# Shaping a nanobody against the helical face of VapC

A tryptophan set in a helix, with acidic side chains nearby, marked the binding site on this archaeal VapC ribonuclease. A nanobody (VHH) directed at that surface was altered in successive trials, each applied to the highest-ranking sequence so far, the working design. All structures were computed, and the effect of each change was inferred from predictions rather than measured.

Target sequence: MTVPDRVVFDAEPLIAHADDEPGSAAVEEYLDAVAAGGARGYLSRVNRTEVRYAIARKYDRDTADEYLGWLTALGVESVDVEETWFEASEHVLAHNPALGDAFALATADRAGATLLVGGDDDYDAVESVPIERFRDGSA

Starting nanobody: QVQLVESGGGLVQSGDSLRLSCTASGRLLLYSNVGWYRQAPGKRRELVADINVLDKTNYADSVKGRFTISRDNTKDTVYLQMNSLKPEDTAVYYCNAQRFLKDEDYWGKGTQVTVSS

Backbone model:
Amino acid sequence: MTVPDRVVFDAEPLIAHADDEPGSAAVEEYLDAVAAGGARGYLSRVNRTEVRYAIARKYDRDTADEYLGWLTALGVESVDVEETWFEASEHVLAHNPALGDAFALATADRAGATLLVGGDDDYDAVESVPIERFRDGSA
Amino acid sequence: QVQLVESGGGLVQSGDSLRLSCTASGRLLLYSNVGWYRQAPGKRRELVADINVLDKTNYADSVKGRFTISRDNTKDTVYLQMNSLKPEDTAVYYCNAQRFLKDEDYWGKGTQVTVSS
Repeated sequence: MTVPDRVVFDAEPLIAHADDEPGSAAVEEYLDAVAAGGARGYLSRVNRTEVRYAIARKYDRDTADEYLGWLTALGVESVDVEETWFEASEHVLAHNPALGDAFALATADRAGATLLVGGDDDYDAVESVPIERFRDGSA
Repeated sequence: QVQLVESGGGLVQSGDSLRLSCTASGRLLLYSNVGWYRQAPGKRRELVADINVLDKTNYADSVKGRFTISRDNTKDTVYLQMNSLKPEDTAVYYCNAQRFLKDEDYWGKGTQVTVSS
């Protein structure tokens, strides 16, 4: 599998990876590429927030913080709300995604990156951002 | 078929140094908390040193200041540098990898370290 040069992680792939859900190995191919310097990885602060509370709810706060610290150590870069809020609002106006999805899309726009998303997410209406899925969606 | 392979053991004199390596296929160790354990004849297996996914380290009191655990993620390898070896360090040394947040635990087959006086 060829990993894009620049990838933005949505929250779902990272939560699935942390929880060892189906598709975890596919997410690891992207994380491997970031760790090796073959790709640049990004995570919106909004999606980082979602990853934190999802992991903390299932495990605990220390585990969530350890996972997020590990992502930073691999080289996944945080992208702040200040940099992306305007484009996120434009995505909301254009196709009404959930707010976290809007920030993921805005981050991908800003970085010139491919957005890695969940298998069942409906991004069919979004043509401005390249989309890759870490697992197969249902028909 | 991921395997952990320890290497670097052998027979040395008191005061010598050895470096043990624990190598995996794939990128198992990038995603793992890794520990070195040892077992001398007639004794329980004991933790010697560990390193977590954030490179935080911990050492048994008996080896502090003499042993150093480190990680090279580019080679999927964890090292145990053992300095100032003593006869009491004689044991089979085992590498253990526990994947972060997963119920996956891997052990190597061990490498013998023998320290003569």

Numbering runs sequentially along each chain, without an antibody numbering scheme.

In the starting model, the tryptophan, target W70, met the binder's CDR1 and CDR2 loops. In CDR1, L30 lay against target A35 and L74 and hydrogen-bonded through its backbone to W70, while Y31 touched W70 and hydrogen-bonded to target D32 and the E28 backbone. Binder V53 and L54 in CDR2 also leaned on W70. CDR3 placed F100 and L101 against the neighbouring helical surface, and R99 and K102 beside target carboxylates.

## Trial 1: N52K+F100L+L101Y+K102S

With N52K+F100L+L101Y+K102S, the design ranked far lower than the start. Binder N52 had hydrogen-bonded to target E66, F100 had covered E66 and Y67, and L101 had rested on A18 and T63. K102 had formed salt bridges with target D20 and E28, which an uncharged serine cannot do. The variant could not be placed reliably, and no single change could be blamed.

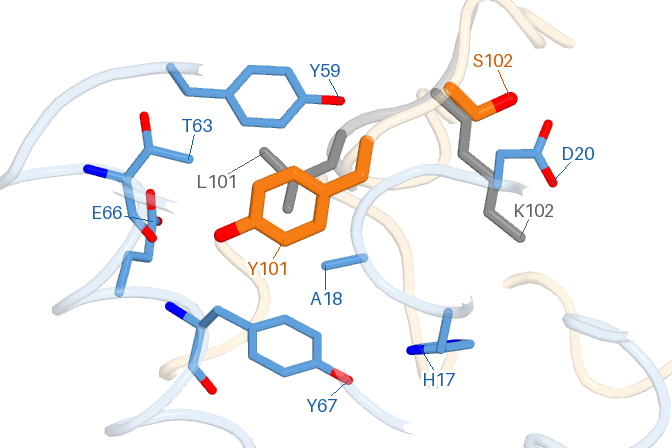
L101Y and K102S laid onto the earlier pose, with old side chains gray, new ones orange and target residues, including A18, D20 and T63, blue. These views use one predicted model apiece and draw its polar contacts as dashes; the description keeps to bonds found in a majority of the models.

## Trial 2: V53N

V53N was predicted to bind worse. The binder's valine had packed against target W70, and the asparagine variant had no dependable pose. A polar amide was probably a poor substitute for a hydrocarbon side chain beside the indole ring, where it would give up water without an obvious hydrogen-bonding partner.

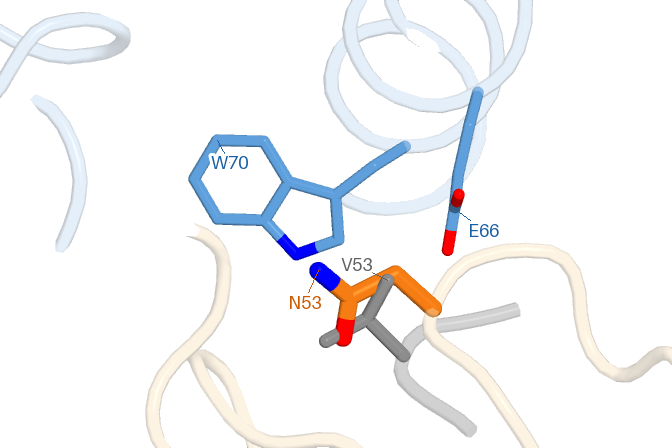
V53N beside target E66 and W70.

## Trial 3: R27Y+V53L+L101Y+K102N

R27Y+V53L+L101Y+K102N also ranked lower, and its position on the target was uncertain. Binder R27 had only grazed target D32 and A36. The other changes enlarged the side chains facing target W70 and A18 and again removed the positive charge near D20. Crowding or lost charge pairing could each have contributed.

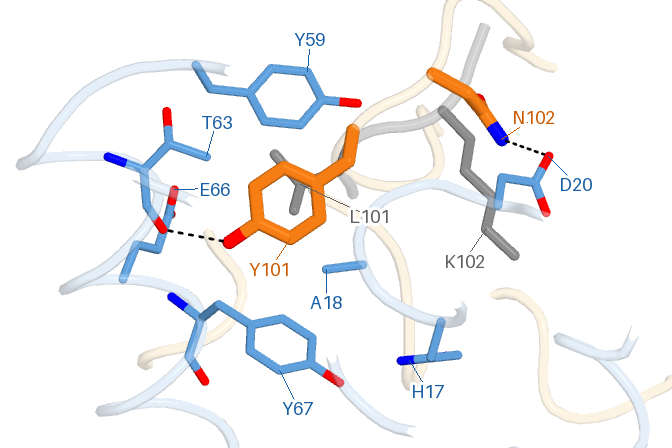
L101Y and K102N near target A18, D20 and T63.

## Trial 4: L30M+F100P

L30M+F100P was expected to reduce affinity sharply, and no credible pose emerged. Methionine replaced the branched leucine against target A35 and L74, while proline removed the aromatic ring over E66 and Y67 and constrained the CDR3 backbone. Their effects could not be separated here.

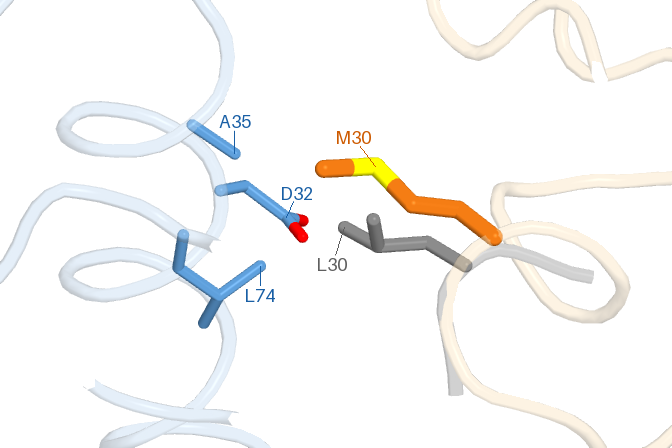
L30M laid onto the earlier pose, near target D32, A35 and L74.

## Trial 5: L101I

The modelled interface improved with L101I, which was carried into the working design. Leucine had touched target A18 and T63, whereas isoleucine, branching closer to the backbone, touched H17 and A18. Elsewhere, binder K102 lost its bonds to target S24 and E28, and L54 lost contact with E66. A better local fit was plausible, but the contacts alone did not explain the gain.

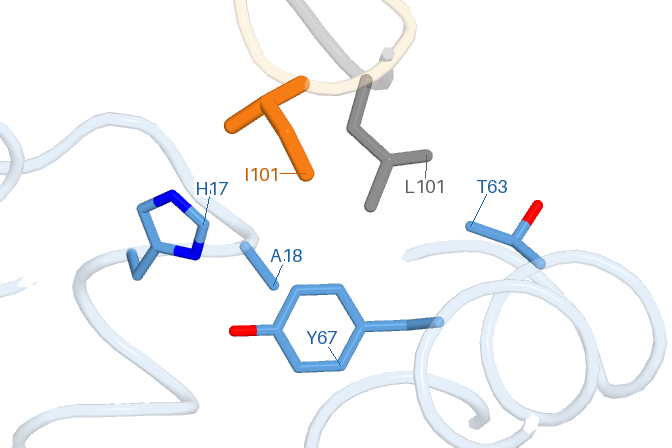
L101I among target H17, A18, T63 and Y67.

## Trial 6: L30M+F100P+I101L+K102R

L30M+F100P+I101L+K102R ranked about level with the working design and was not adopted. Binder P100 gave up most of phenylalanine's packing, M30 added contact with target D32, and L101 lay on A18, Y59 and T63. Where K102 had simply rested against target D20, arginine formed a salt bridge with it and hydrogen-bonded to S24 and the backbone of H17 and A18. These gains may have offset the losses, since the first two changes had fared badly in trial 4.

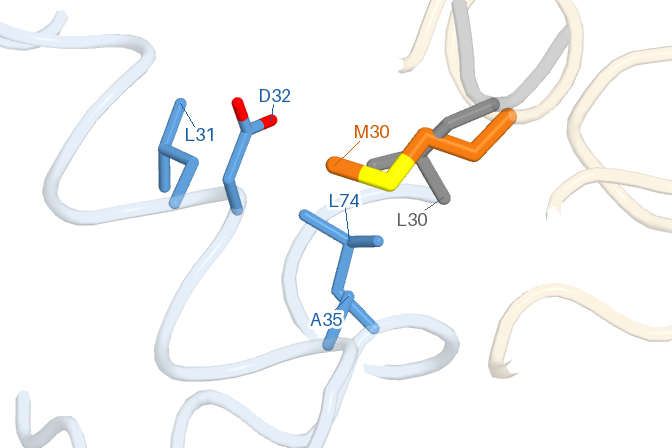
L30M beside target L31, D32, A35 and L74.

## Trial 7: L30G+Y31D+F100Y+I101S

L30G+Y31D+F100Y+I101S was predicted to bind much worse, with no trustworthy pose. Glycine and serine stripped nonpolar surface from binder positions 30 and 101, and tyrosine added a hydroxyl at 100. Aspartate replaced the Y31 ring with a negative charge where target E28 and D32 had been its neighbours. Both lost packing and repulsion were plausible causes.

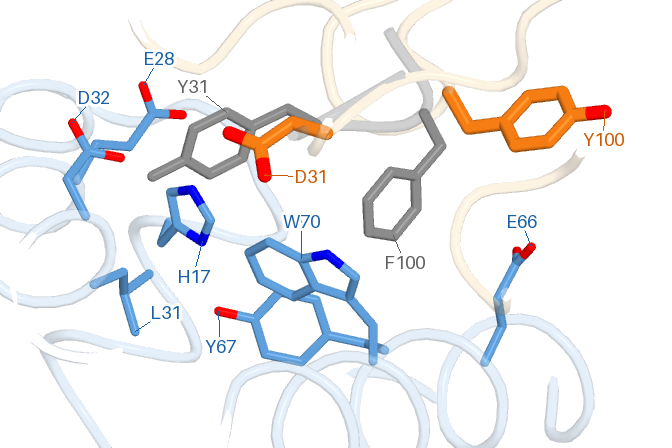
Y31D and F100Y laid onto the earlier pose, near target E28, D32, Y67 and W70.

## Trial 8: R27F+I101V

R27F+I101V ranked far lower and left the binding pose unresolved. Phenylalanine removed the binder's positive charge beside target D32, and valine shortened the side chain that had reached H17 and A18. The valine substitution was chemically modest, but this pairing could not show whether it was harmless.

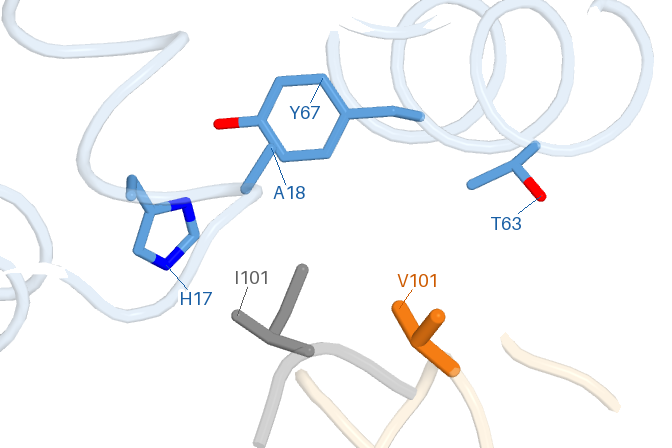
I101V laid onto the earlier pose, near target H17, A18, T63 and Y67.

## Trial 9: Y31F

Y31F alone was expected to hurt severely. Binder Y31 had packed against target H17, E28, D32 and W70 and hydrogen-bonded to D32 and the E28 backbone. Phenylalanine kept the ring and lacked only the hydroxyl, yet the complex could no longer be modelled with confidence. The hydroxyl therefore seemed to anchor the ring at the acidic edge of the site.

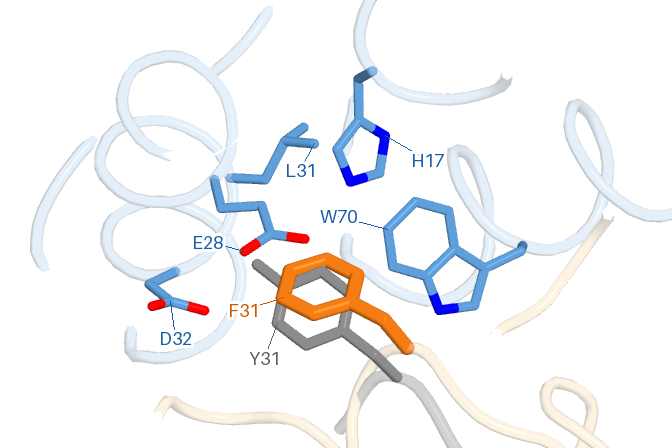
Y31F among target H17, E28, D32 and W70.

## Trial 10: L30M

On its own, L30M made the modelled interface deteriorate greatly, leaving no reliable pose. The binder's leucine may have fitted against target A35 and L74 better than the longer, more flexible methionine. Methionine had nevertheless been accommodated in trial 6, so its cost appeared to depend on accompanying changes, in a way the contacts did not explain.

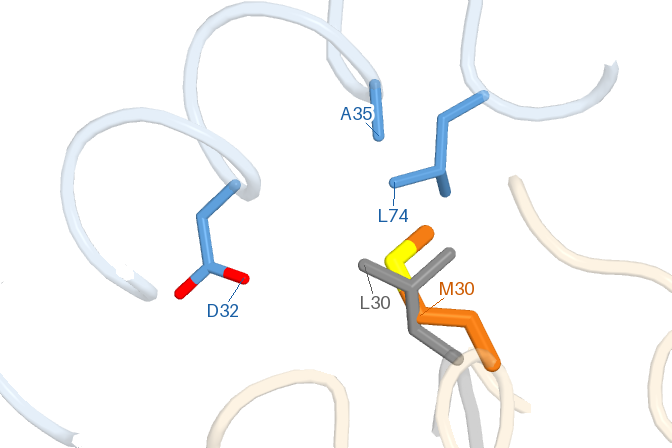
L30M near target D32, A35 and L74.

## Trial 11: S32P

S32P ranked lower. Binder S32 had made no consistent contact, whereas proline packed on target W70 and the pose shifted. Binder L29 took over the backbone hydrogen bond to W70 from L30 and touched A73, while R27 lost target D32 and Y31 lost H17. Proline's rigidity probably repositioned CDR1 at a cost that its new contact did not repay.

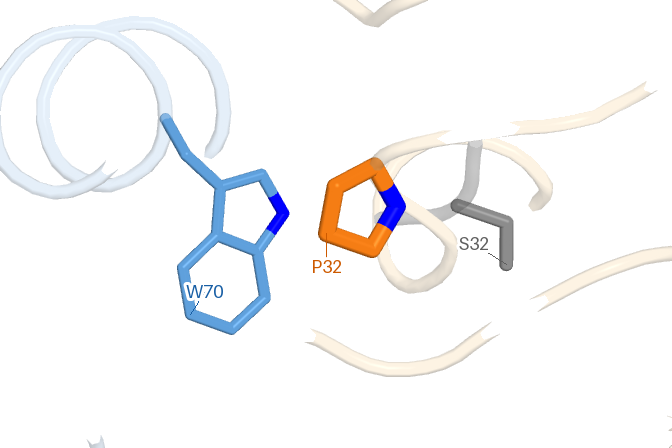
S32P beside target W70, with the old binder laid onto the new pose.

## Trial 12: R27N+F100L+K102R+D105G

R27N+F100L+K102R+D105G was expected to enhance affinity, and all four changes entered the working design. Binder N27 added a hydrogen bond to target D32, and L100 kept phenylalanine's contacts with E66, Y67 and W70. R102 formed salt bridges with target D20 and E28 and hydrogen-bonded to S24 and the H17 backbone, as arginine's broad guanidinium group is well suited to do.

Binder position 105 made no lasting contact before or after. Binder I101 traded target H17 for Y59 and T63, while binder E104 came close to the like-charged D20. The added polar bonds were a likely source of the gain, but no change was isolated.

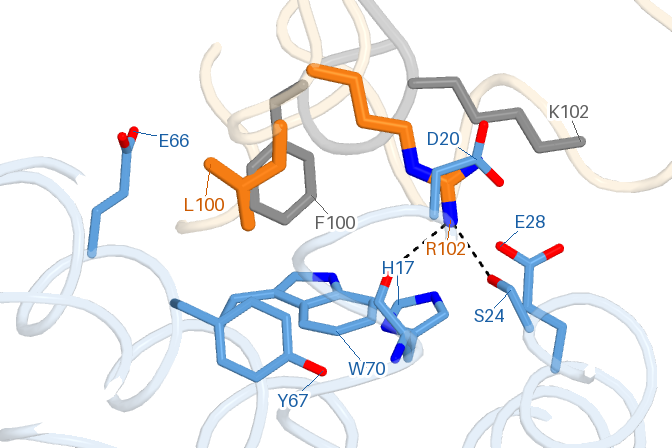
K102R and F100L with target D20, S24, E28, E66, Y67 and W70.

## Trial 13: L30M+L54Y

The L30M+L54Y variant was predicted to bind far worse and could not be positioned reliably. Binder L54 had lain on target G69 and W70, close to the helix backbone, where a tyrosine ring may have been too bulky. However, L30M had been damaging alone, so the tyrosine's own effect remained unknown.

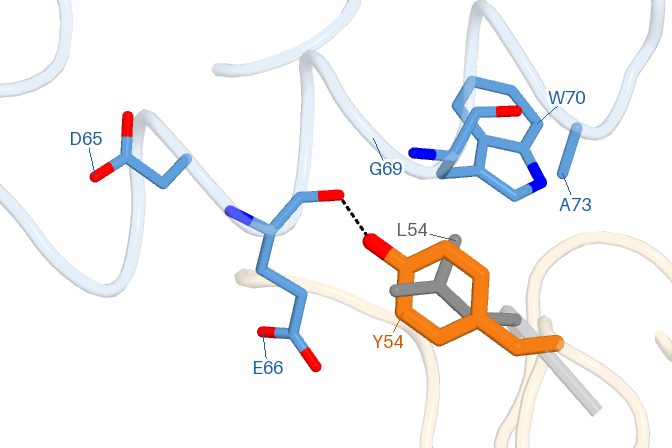
L54Y near target E66, G69, W70 and A73.

## Trial 14: S32A+R99K+L100P+I101L

The modelled interface deteriorated markedly with S32A+R99K+L100P+I101L. Binder A32, like serine, made no steady contact, and K99 preserved the salt bridge to target E28. P100 kept W70 but lost E66 and Y67, and L101 also lacked contact with Y67. In CDR1, binder Y31 gained target A35 and L74 as N27 lost D32 and L30 lost A35. Thinner CDR3 packing and rearranged CDR1 contacts may both have mattered.

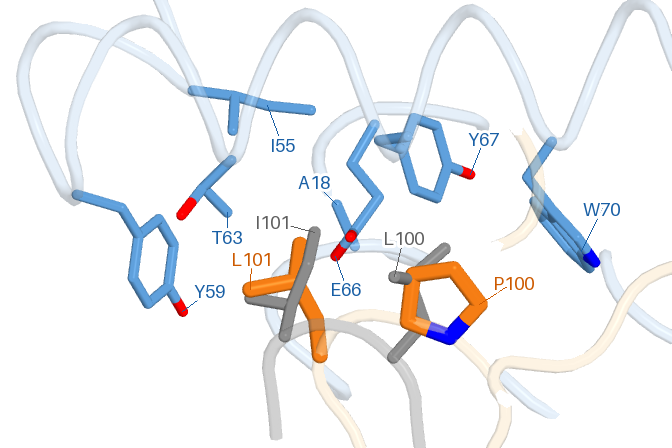
I101L and L100P near target A18, Y59, T63, Y67 and W70.

## Trial 15: N33D+L54Y+I101F+R102N

N33D+L54Y+I101F+R102N ranked far lower, with no dependable pose. Binder N33 had just brushed target E66, so aspartate risked repulsion. Aromatic rings replaced aliphatic side chains at binder positions 54 and 101, and asparagine could not reproduce arginine's salt bridges to target D20 and E28. Any of these could have contributed.

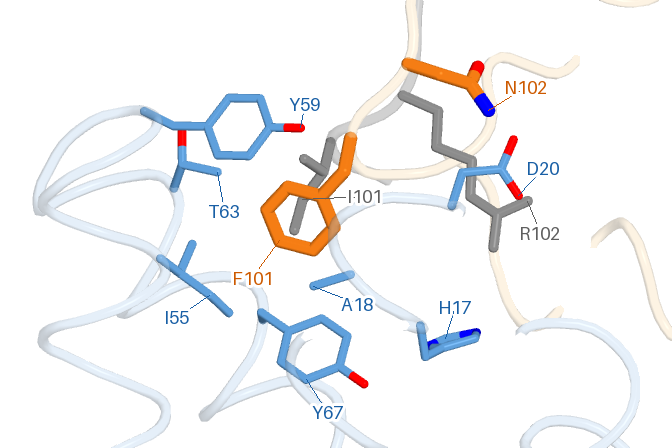
I101F and R102N near target H17, A18, D20, Y59 and Y67.

## Trial 16: L100M+I101L

L100M+I101L was predicted to bind better and became the working design. Both positions kept their partners: target E66, Y67 and W70 for M100, and A18, Y59, T63 and Y67 for L101. Binder V53 and L54 gained contact with target E66, and binder E104 no longer sat close to D20. The pair may have let the loops settle more comfortably. Leucine's return at 101, after isoleucine had been favored in trial 5, suggested that the preference depended on neighbouring residues.

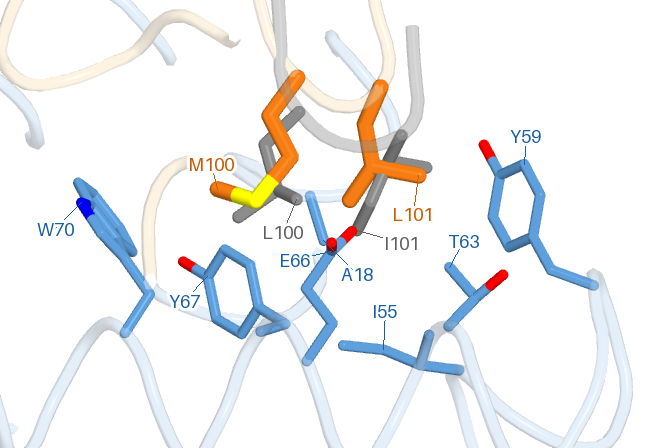
I101L and L100M against target A18, Y59, T63, E66, Y67 and W70.

## Trial 17: N27R+L30M+N52S+M100F

N27R+L30M+N52S+M100F was expected to reduce affinity greatly. Binder R27 lacked asparagine's hydrogen bond to target D32, S52 lost a faint contact with E66, and F100 did not reach W70. M30 added target L74, but binder L101 lost Y59 and T63, and V53 lost E66. The losses were spread across all three loops and could not be traced to one change.

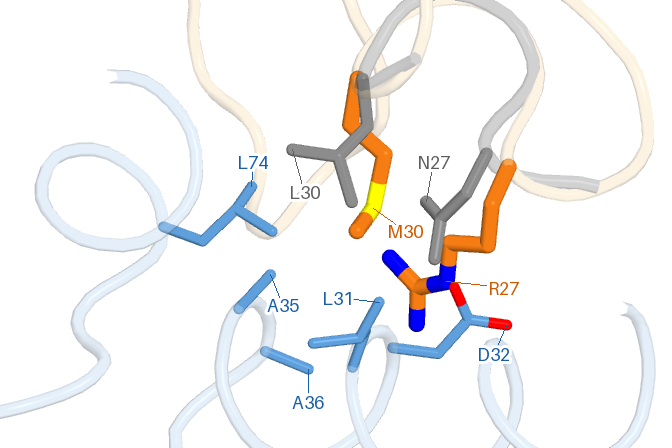
L30M and N27R near target D32, A35, A36 and L74.

## Trial 18: L30R+Y31F+L54F+L101Q

L30R+Y31F+L54F+L101Q ranked far lower and yielded no credible pose. It put a charge beside target A35, a large ring beside G69 and a polar amide against A18, Y59 and Y67. It also removed the binder's Y31 hydroxyl, a loss that had been very costly by itself in trial 9.

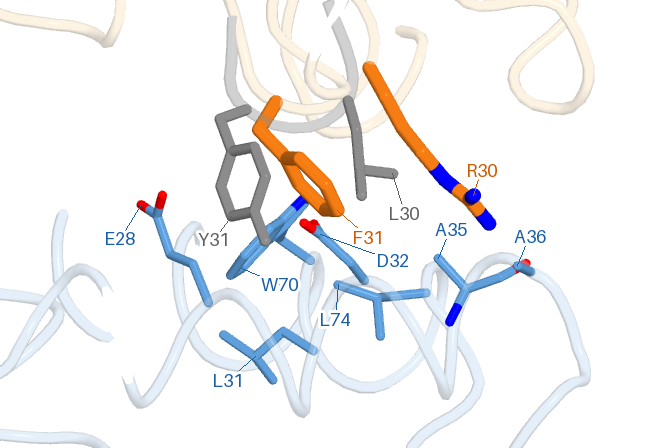
Y31F and L30R laid onto the earlier pose, near target E28, D32, A35 and W70.

## The resulting design

The design from trial 16 was the best overall. It ranked far higher than the start and had a confidently modelled interface. Its net changes were R27N+F100M+K102R+D105G, with position 101 back at leucine.

Final nanobody: QVQLVESGGGLVQSGDSLRLSCTASGNLLLYSNVGWYRQAPGKRRELVADINVLDKTNYADSVKGRFTISRDNTKDTVYLQMNSLKPEDTAVYYCNAQRMLRDEGYWGKGTQVTVSS

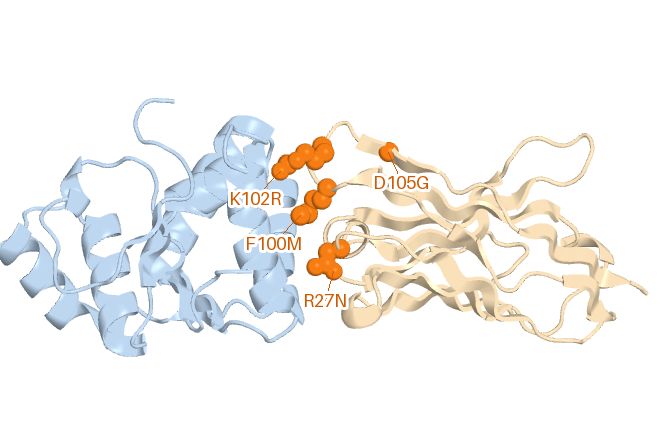
The whole final complex, with the target pale blue, the binder pale orange and side chains that differ from the start as orange spheres.

## What this target wants from a binder

The predictions favored nonpolar packing around target W70, bordered by hydrogen-bond donors and positive charges. Single changes gave the clearest evidence, supporting tyrosine with its hydroxyl at binder position 31, leucine at 30 against target A35, and valine over asparagine at 53. Leucine at 54 covered target G69 and W70, and medium-sized nonpolar side chains suited CDR3: methionine or leucine at 100, and leucine or isoleucine at 101, depending on context.

At the acidic rim, the favored design placed binder N27 at target D32, R99 at E28, and R102 at D20, S24 and the backbone of H17 and A18. Support for these choices came from contacts and combined changes.

The predictions argued against removing the Y31 hydroxyl, introducing L30M alone or placing proline at binder position 32. More tentatively, because these appeared only in combinations, they disfavored aromatic rings at 54 or 101, polar side chains at 101, proline at 100, an uncharged residue at 102, and new negative charges facing the target's carboxylates.